The target is a Rieske family ferredoxin from Pseudomonadota.

Target sequence: MNILQWHHVCACDDVDEEDVIEFQHDGKLYAVYHTPSGFYASAGLCTHETARLTEGLVFGEVIECPMHMGRFHIPTGAAKGAPVCINLVVHPVKVEDNNVFIGLPCD

Starting minibinder: MSELEKAIRAEAIRLFLKYSRKLIRVKKFFKAAVKKGAPPSEIKRYKELYQITEEKVRFYEKLIKELQ

Predicted structure:
Amino acid sequence: MNILQWHHVCACDDVDEEDVIEFQHDGKLYAVYHTPSGFYASAGLCTHETARLTEGLVFGEVIECPMHMGRFHIPTGAAKGAPVCINLVVHPVKVEDNNVFIGLPCD
Amino acid sequence: MSELEKAIRAEAIRLFLKYSRKLIRVKKFFKAAVKKGAPPSEIKRYKELYQITEEKVRFYEKLIKELQ
């Protein structure tokens, strides 16, 4: 669980500020965000099953799930209030040469 | 039109379309929140988000027209 592989997601310019794109890897969905403070990644589904975060709304540093009850702080994944109490799983992101990479477990 | 003006206009068109799609999404979230009886503070938040997004749509629409 300690080893990360870096996967290319997109060019930095491919995701506008206050927007999100979907990244698929090994049959799993991930969300990659561009916020005013930088680039971040999380699991692609809201903790409220099946809702795709890429269909949500990004304003500032917050992603709002399409179900309207789930708001999360993008940099940390922290759930921002009731009824949502389960944080998003976040994944490391790095930017190299204007390209965004997501760090995912080998397993 | 200069190469710079062409590039600015192309980017404005792209952003106009982006924010237009976002506005549709905000309307959808707002309607769902009303239907579910969301608190007044959340309804106000959606109205504010709609206004901000609509302002961006208008801005880029105007810019596109000015660069024709």
């Amino acid at each position: 669980m300690n080893i990360l592989q870096w996967h290319h997601v997109c060019a930095c310019d491919d995701v506008d500020e206050e927007d999100v794109i979907e990244f698929q890897h090994d049959g799993k969905l991930y969300a990659v965000y561009h916020t005013p403070s930088g680039f971040y990644a999380s699991a692609g589904l809201c903790t409220h099953e099946t809702a795709r975060l890429t269909e949500g709304l990004v304003f500032g540093e917050v992603i709002e799930c399409p179900m309207h009850m789930g708001r999360f702080h993008i940099p940390t994944g922290a759930a921002k209030g009731a009824p949502v109490c389960i944080n998003l799983v976040v994944h490391p992101v790095k930017v190299e040469d204007n390209n965004v990479f997501i760090g995912l477990p080998c397993d | 039109m200069s190469e710079l003006e062409k590039a600015i206009r192309a980017e404005a068109i792209r952003l106009f379309l982006k924010y237009s799609r976002k506005l549709i999404r905000v309307k959808k979230f707002f309607k769902a929140a009303v239907k579910k009886g969301a608190p007044p503070s959340e309804i106000k938040r959606y109205k504010e988000l709609y206004q901000i997004t609509e302002e961006k749509v208008r801005f880029y629409e105007k810019l596109i027209k000015e660069l024709q």

All structures and binding effects described here are computed predictions, and none is an experimental result.

Q: What does L49->R, in the binder's second helix, do to the starting design?

A: Predicted binding is greatly improved. Leucine only rested against target F59. Arginine keeps that contact and adds a salt bridge to target E18 and a hydrogen bond to the V58 backbone, probably because its long stem and charged tip suit a hydrophobic spot bordered by acids. Elsewhere, binder K22 trades its contacts with target E18 and F59 for a salt bridge to D19, while binder R25 and Y19 gain bonds to target D19 and D16, respectively. This mutant becomes the incumbent, the best design so far and the base for swaps until it is beaten.

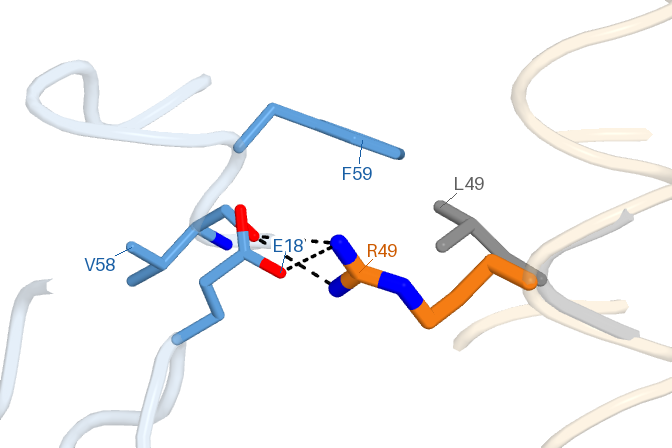
L49->R beside target E18, V58 and F59, with the old side chain gray, the new one orange and target residues blue. Dashes in these pictures mark polar contacts in a single prediction; the text follows the consensus of the predictions, so the two can differ.

Q: How does the binder fare with F29->W in helix 1 and Y46->F in helix 2?

A: It is far less likely to bind, by the model, which cannot place it reliably. Binder F29 lay against target G56, L57, E64, C65 and P66, while binder Y46 touched target L57 and F59 and hydrogen-bonded to E64. Tryptophan's bulk or the missing hydroxyl could be responsible.

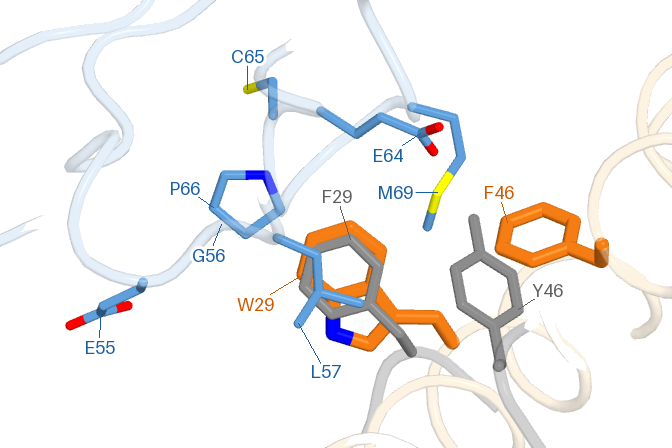
F29->W and Y46->F, with target L57, E64, P66 and M69.

Q: What about F29->Y alone?

A: The modelled interaction gets much weaker. Tyrosine retains target L57 and P66 but loses G56, E64 and C65, and binder R25 lets go of target D19. The site seems to accommodate an added hydroxyl poorly.

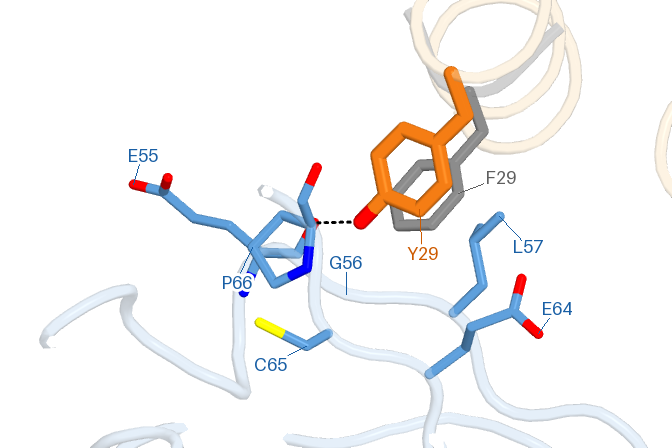
F29->Y among target G56, L57, E64, C65 and P66.

Q: What follows from R25->N in the binder's first helix?

A: Predicted binding is reduced. Arginine paired with target D19, hydrogen-bonded to the backbone of T54 and G56, and lay along E55 and L57. Asparagine, neutral and apparently too short for that network, only grazes target L57.

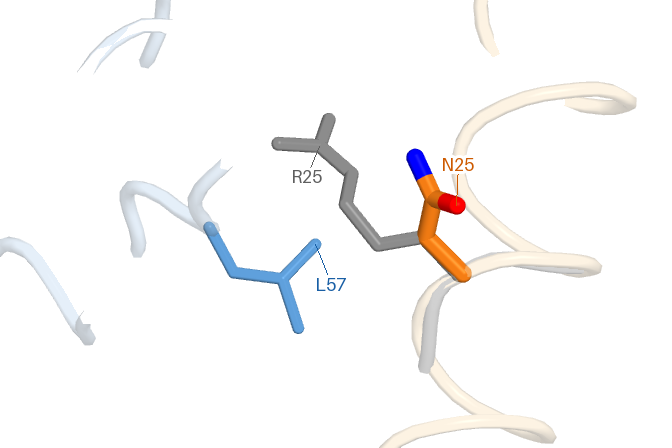
R25->N near target L57.

Q: What happens when binder R25->K is paired with E42->K in helix 2?

A: The mutant is a poorer predicted binder. K25 still meets target E55, L57 and the G56 backbone, but misses D19 and T54, suggesting that charge cannot replace arginine's branched hydrogen-bonding tip. Binder position 42 loses a faint contact with target M69. Neither swap's share is isolated.

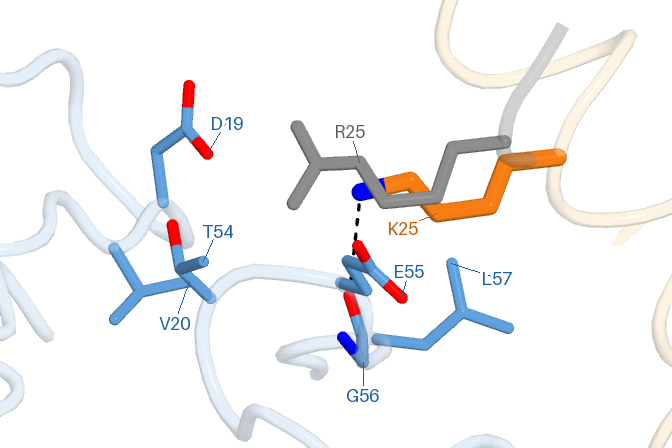
R25->K with target D19, T54, E55, G56 and L57.

Q: How does R45->L, in the binder's second helix, compare with the incumbent?

A: The modelled interaction gets weaker. Arginine leaned on target F59 and formed a salt bridge with E64, whereas leucine finds no lasting partner. The binder shifts, and its K22 and R25 lose their bridges to target D19. A positive charge here may help hold the binder in position.

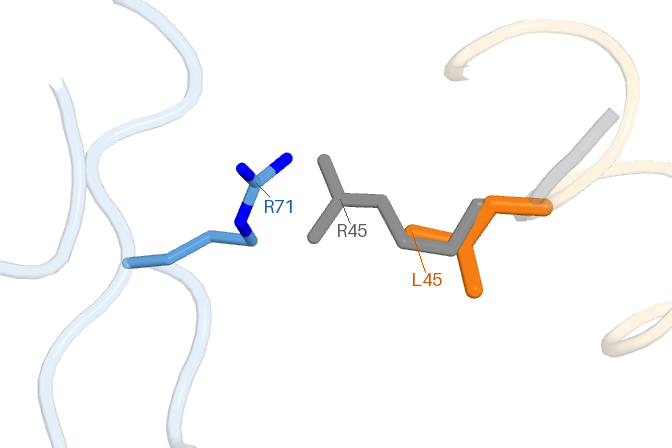
R45->L near target R71.

Q: And R45->F together with K56->I, farther along the same helix?

A: Predicted binding is sharply reduced, and no dependable complex emerges. Phenylalanine cannot reproduce the salt bridge to target E64, a plausible cause. Binder K56 only brushed target D16, but its swap may also contribute.

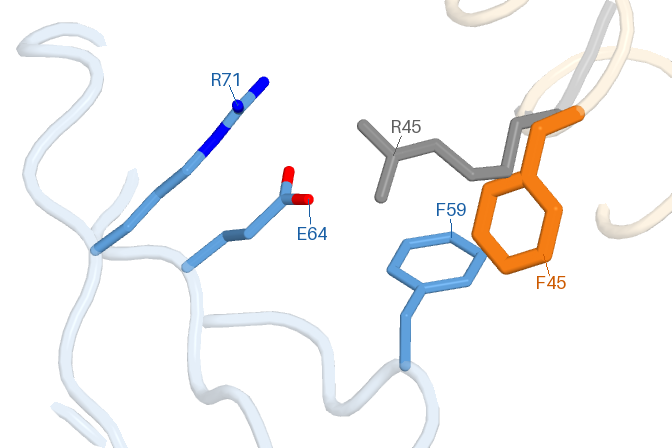
R45->F on the earlier design's pose, beside target F59, E64 and R71.

Q: What does K22->N do in the binder's first helix?

A: The model finds this mutant much less likely to bind. Lysine formed a salt bridge with target D19, which neutral asparagine cannot do. That loss may explain the result, though the mutant's placement is too uncertain to read its contacts.

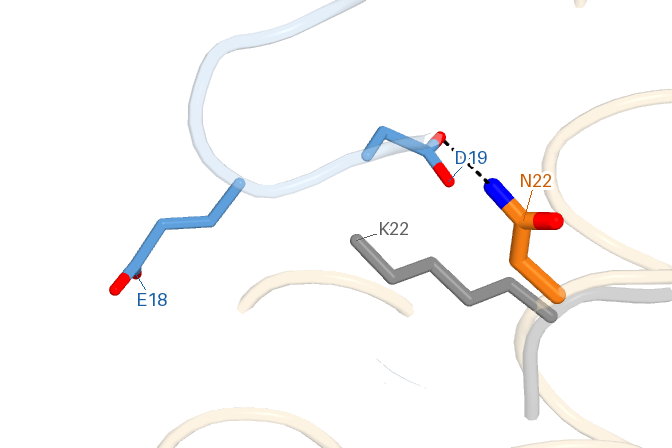
K22->N next to target E18 and D19.

Q: What comes of R45->Y with K56->L in the binder's second helix?

A: This is a far poorer predicted binder, with no trustworthy bound arrangement. The swaps remove the charge that paired with target E64 and the one near target D16. Tyrosine's hydroxyl is probably no substitute for a salt bridge, although the two effects cannot be separated.

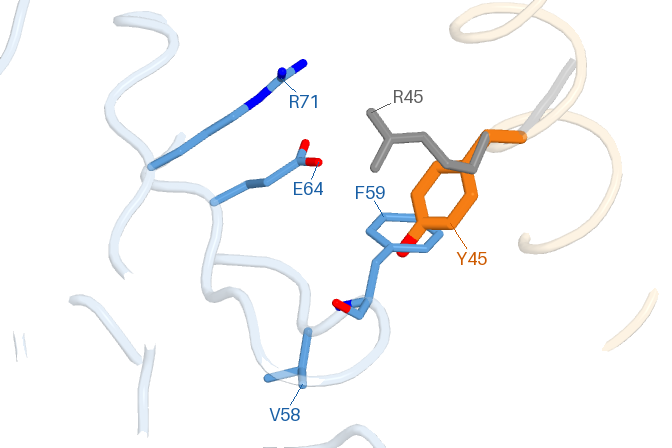
R45->Y on the earlier design's pose, with target V58, F59, E64 and R71.

Q: How does the binder respond to R25->H in helix 1?

A: Its modelled interaction gets much weaker. Of arginine's network, histidine keeps only the packing against target E55. The binder moves, breaking the bridges from its K18 to target D16 and from its R45 to target E64. A short, mostly neutral ring seems unable to anchor this site.

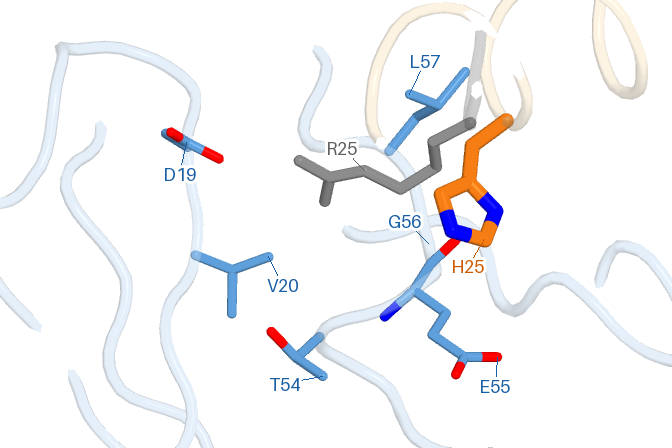
R25->H with target D19, T54, E55, G56 and L57.

Q: What is the effect of F29->I, one turn along that helix?

A: Predicted binding is reduced. Isoleucine reaches target G56 and L57 but not E64, C65 or P66. Hydrophobicity alone appears insufficient without the span of phenylalanine's flat ring.

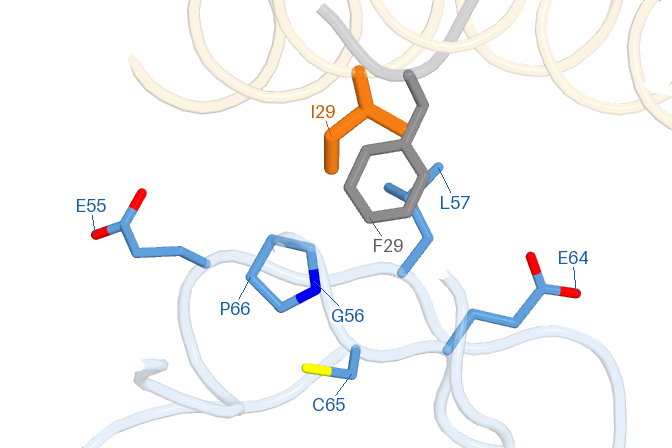
F29->I among target G56, L57, E64, C65 and P66.

Q: What about R45->K in the binder's second helix?

A: Predicted binding is improved, and this mutant becomes the incumbent. Like arginine, lysine sits against target F59 and pairs with E64, although it also lies near the like charge of target R71. These contacts do not explain the gain.

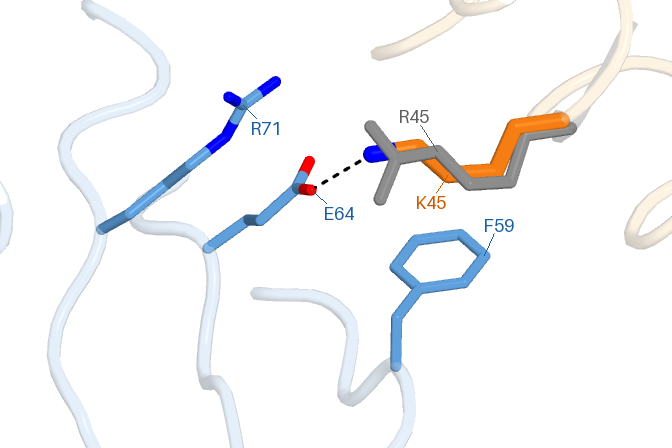
R45->K beside target F59, E64 and R71.

Q: How does K18->N, in the binder's first helix, fare?

A: The mutant is less likely to bind, by the model. Lysine's salt bridge to target D16 gives way to a glancing contact with D19, and binder K22 exchanges its bridge to target D19 for a hydrogen bond to the E18 backbone. This acidic stretch seems to prefer long, positive partners.

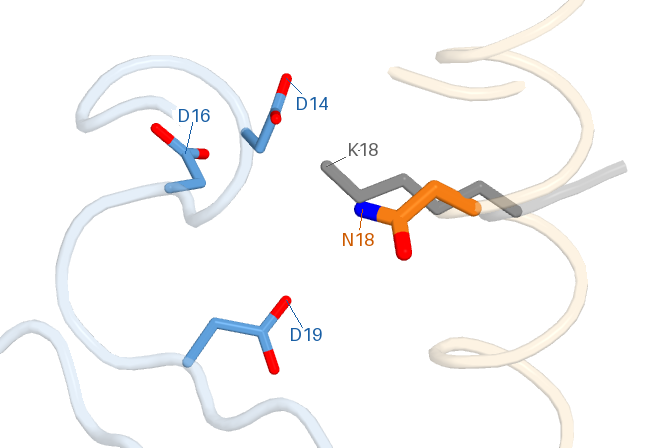
K18->N near target D14, D16 and D19.

Q: What does Y46->R do in the binder's second helix?

A: Predicted binding is greatly reduced, and the model settles on no convincing complex. Tyrosine nestled against target L57, F59, E64 and M69 while hydrogen-bonding to E64. A flexible, charged chain presumably fits this largely hydrophobic surface less well than the ring.

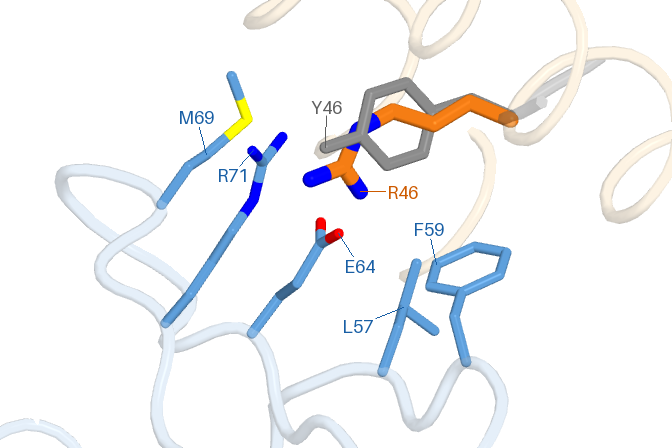
Y46->R on the earlier design's pose, with target L57, F59, E64, M69 and R71.

Q: What happens with A32->M in the binder's first helix and A38->M in its loop?

A: The modelled interaction gets stronger, and both swaps enter the incumbent. Binder A32 scarcely reached target M69, and binder A38 had no regular partner. Both methionines now press against M69, and binder K36 gains a hydrogen bond to the target's H68 backbone. Added hydrophobic contact probably helps, though neither swap can be credited alone.

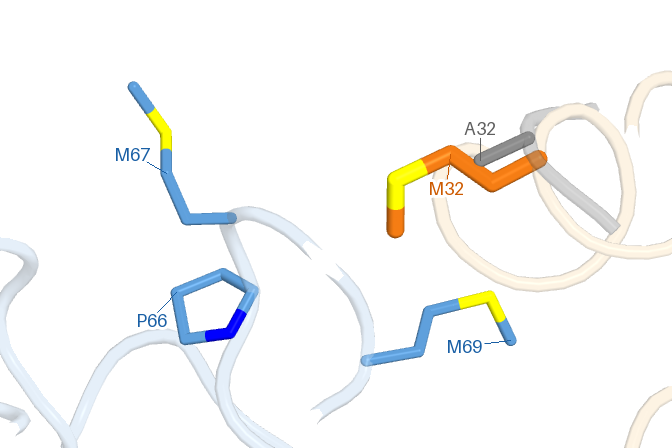
A32->M beside target P66, M67 and M69.

Q: What results from binder swaps L15->K in helix 1 and E54->K in helix 2?

A: Predicted binding is essentially unchanged, so the incumbent stays. Neither position engages the target consistently before or after, which suggests that extra positive charge does little without a partner.

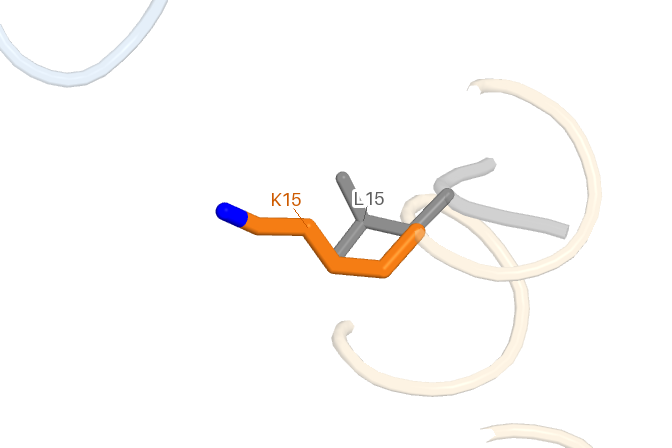
L15->K, with no target residue close enough to draw.

The best design overall carries A32->M, A38->M, R45->K and L49->R. It is a far better predicted binder than the start, with a confidently modelled interface.

Final sequence: MSELEKAIRAEAIRLFLKYSRKLIRVKKFFKMAVKKGMPPSEIKKYKERYQITEEKVRFYEKLIKELQ

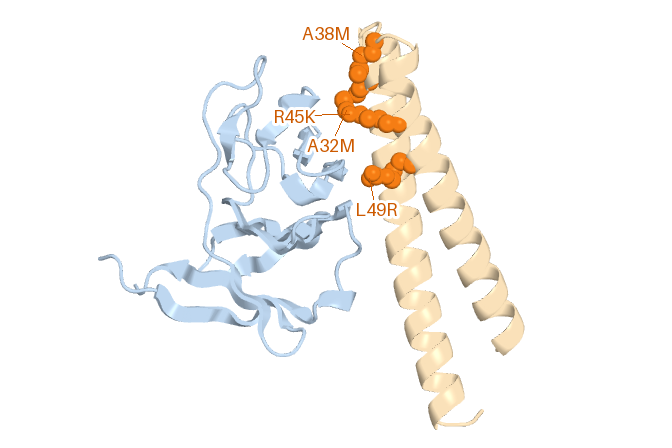
The final complex, with the target pale blue, the binder pale orange and side chains that differ from the start as orange spheres.

The predictions favor a binder that meets this target's acidic residues with long, positive side chains. Binder K18 and K56 pair with target D16, binder K22 and R25 with target D19, and binder R49 with target E18. Arginine suits binder positions 25 and 49, where it also bonds to the target's backbone, while lysine is preferred at 45, opposite target E64.

On the hydrophobic surface, they favor phenylalanine at binder position 29, spanning target L57 and P66, and tyrosine at 46, covering target L57 and F59 while bonding to E64. Methionines at binder positions 32 and 38, tested as a pair, extend the packing around target M69.

By the model, the things to avoid in the binder are short, neutral residues at 18, 22 and 25, uncharged ones at 45, a smaller or more polar side chain at 29, and arginine at 46. Positive charge added away from the interface brings no evident predicted benefit.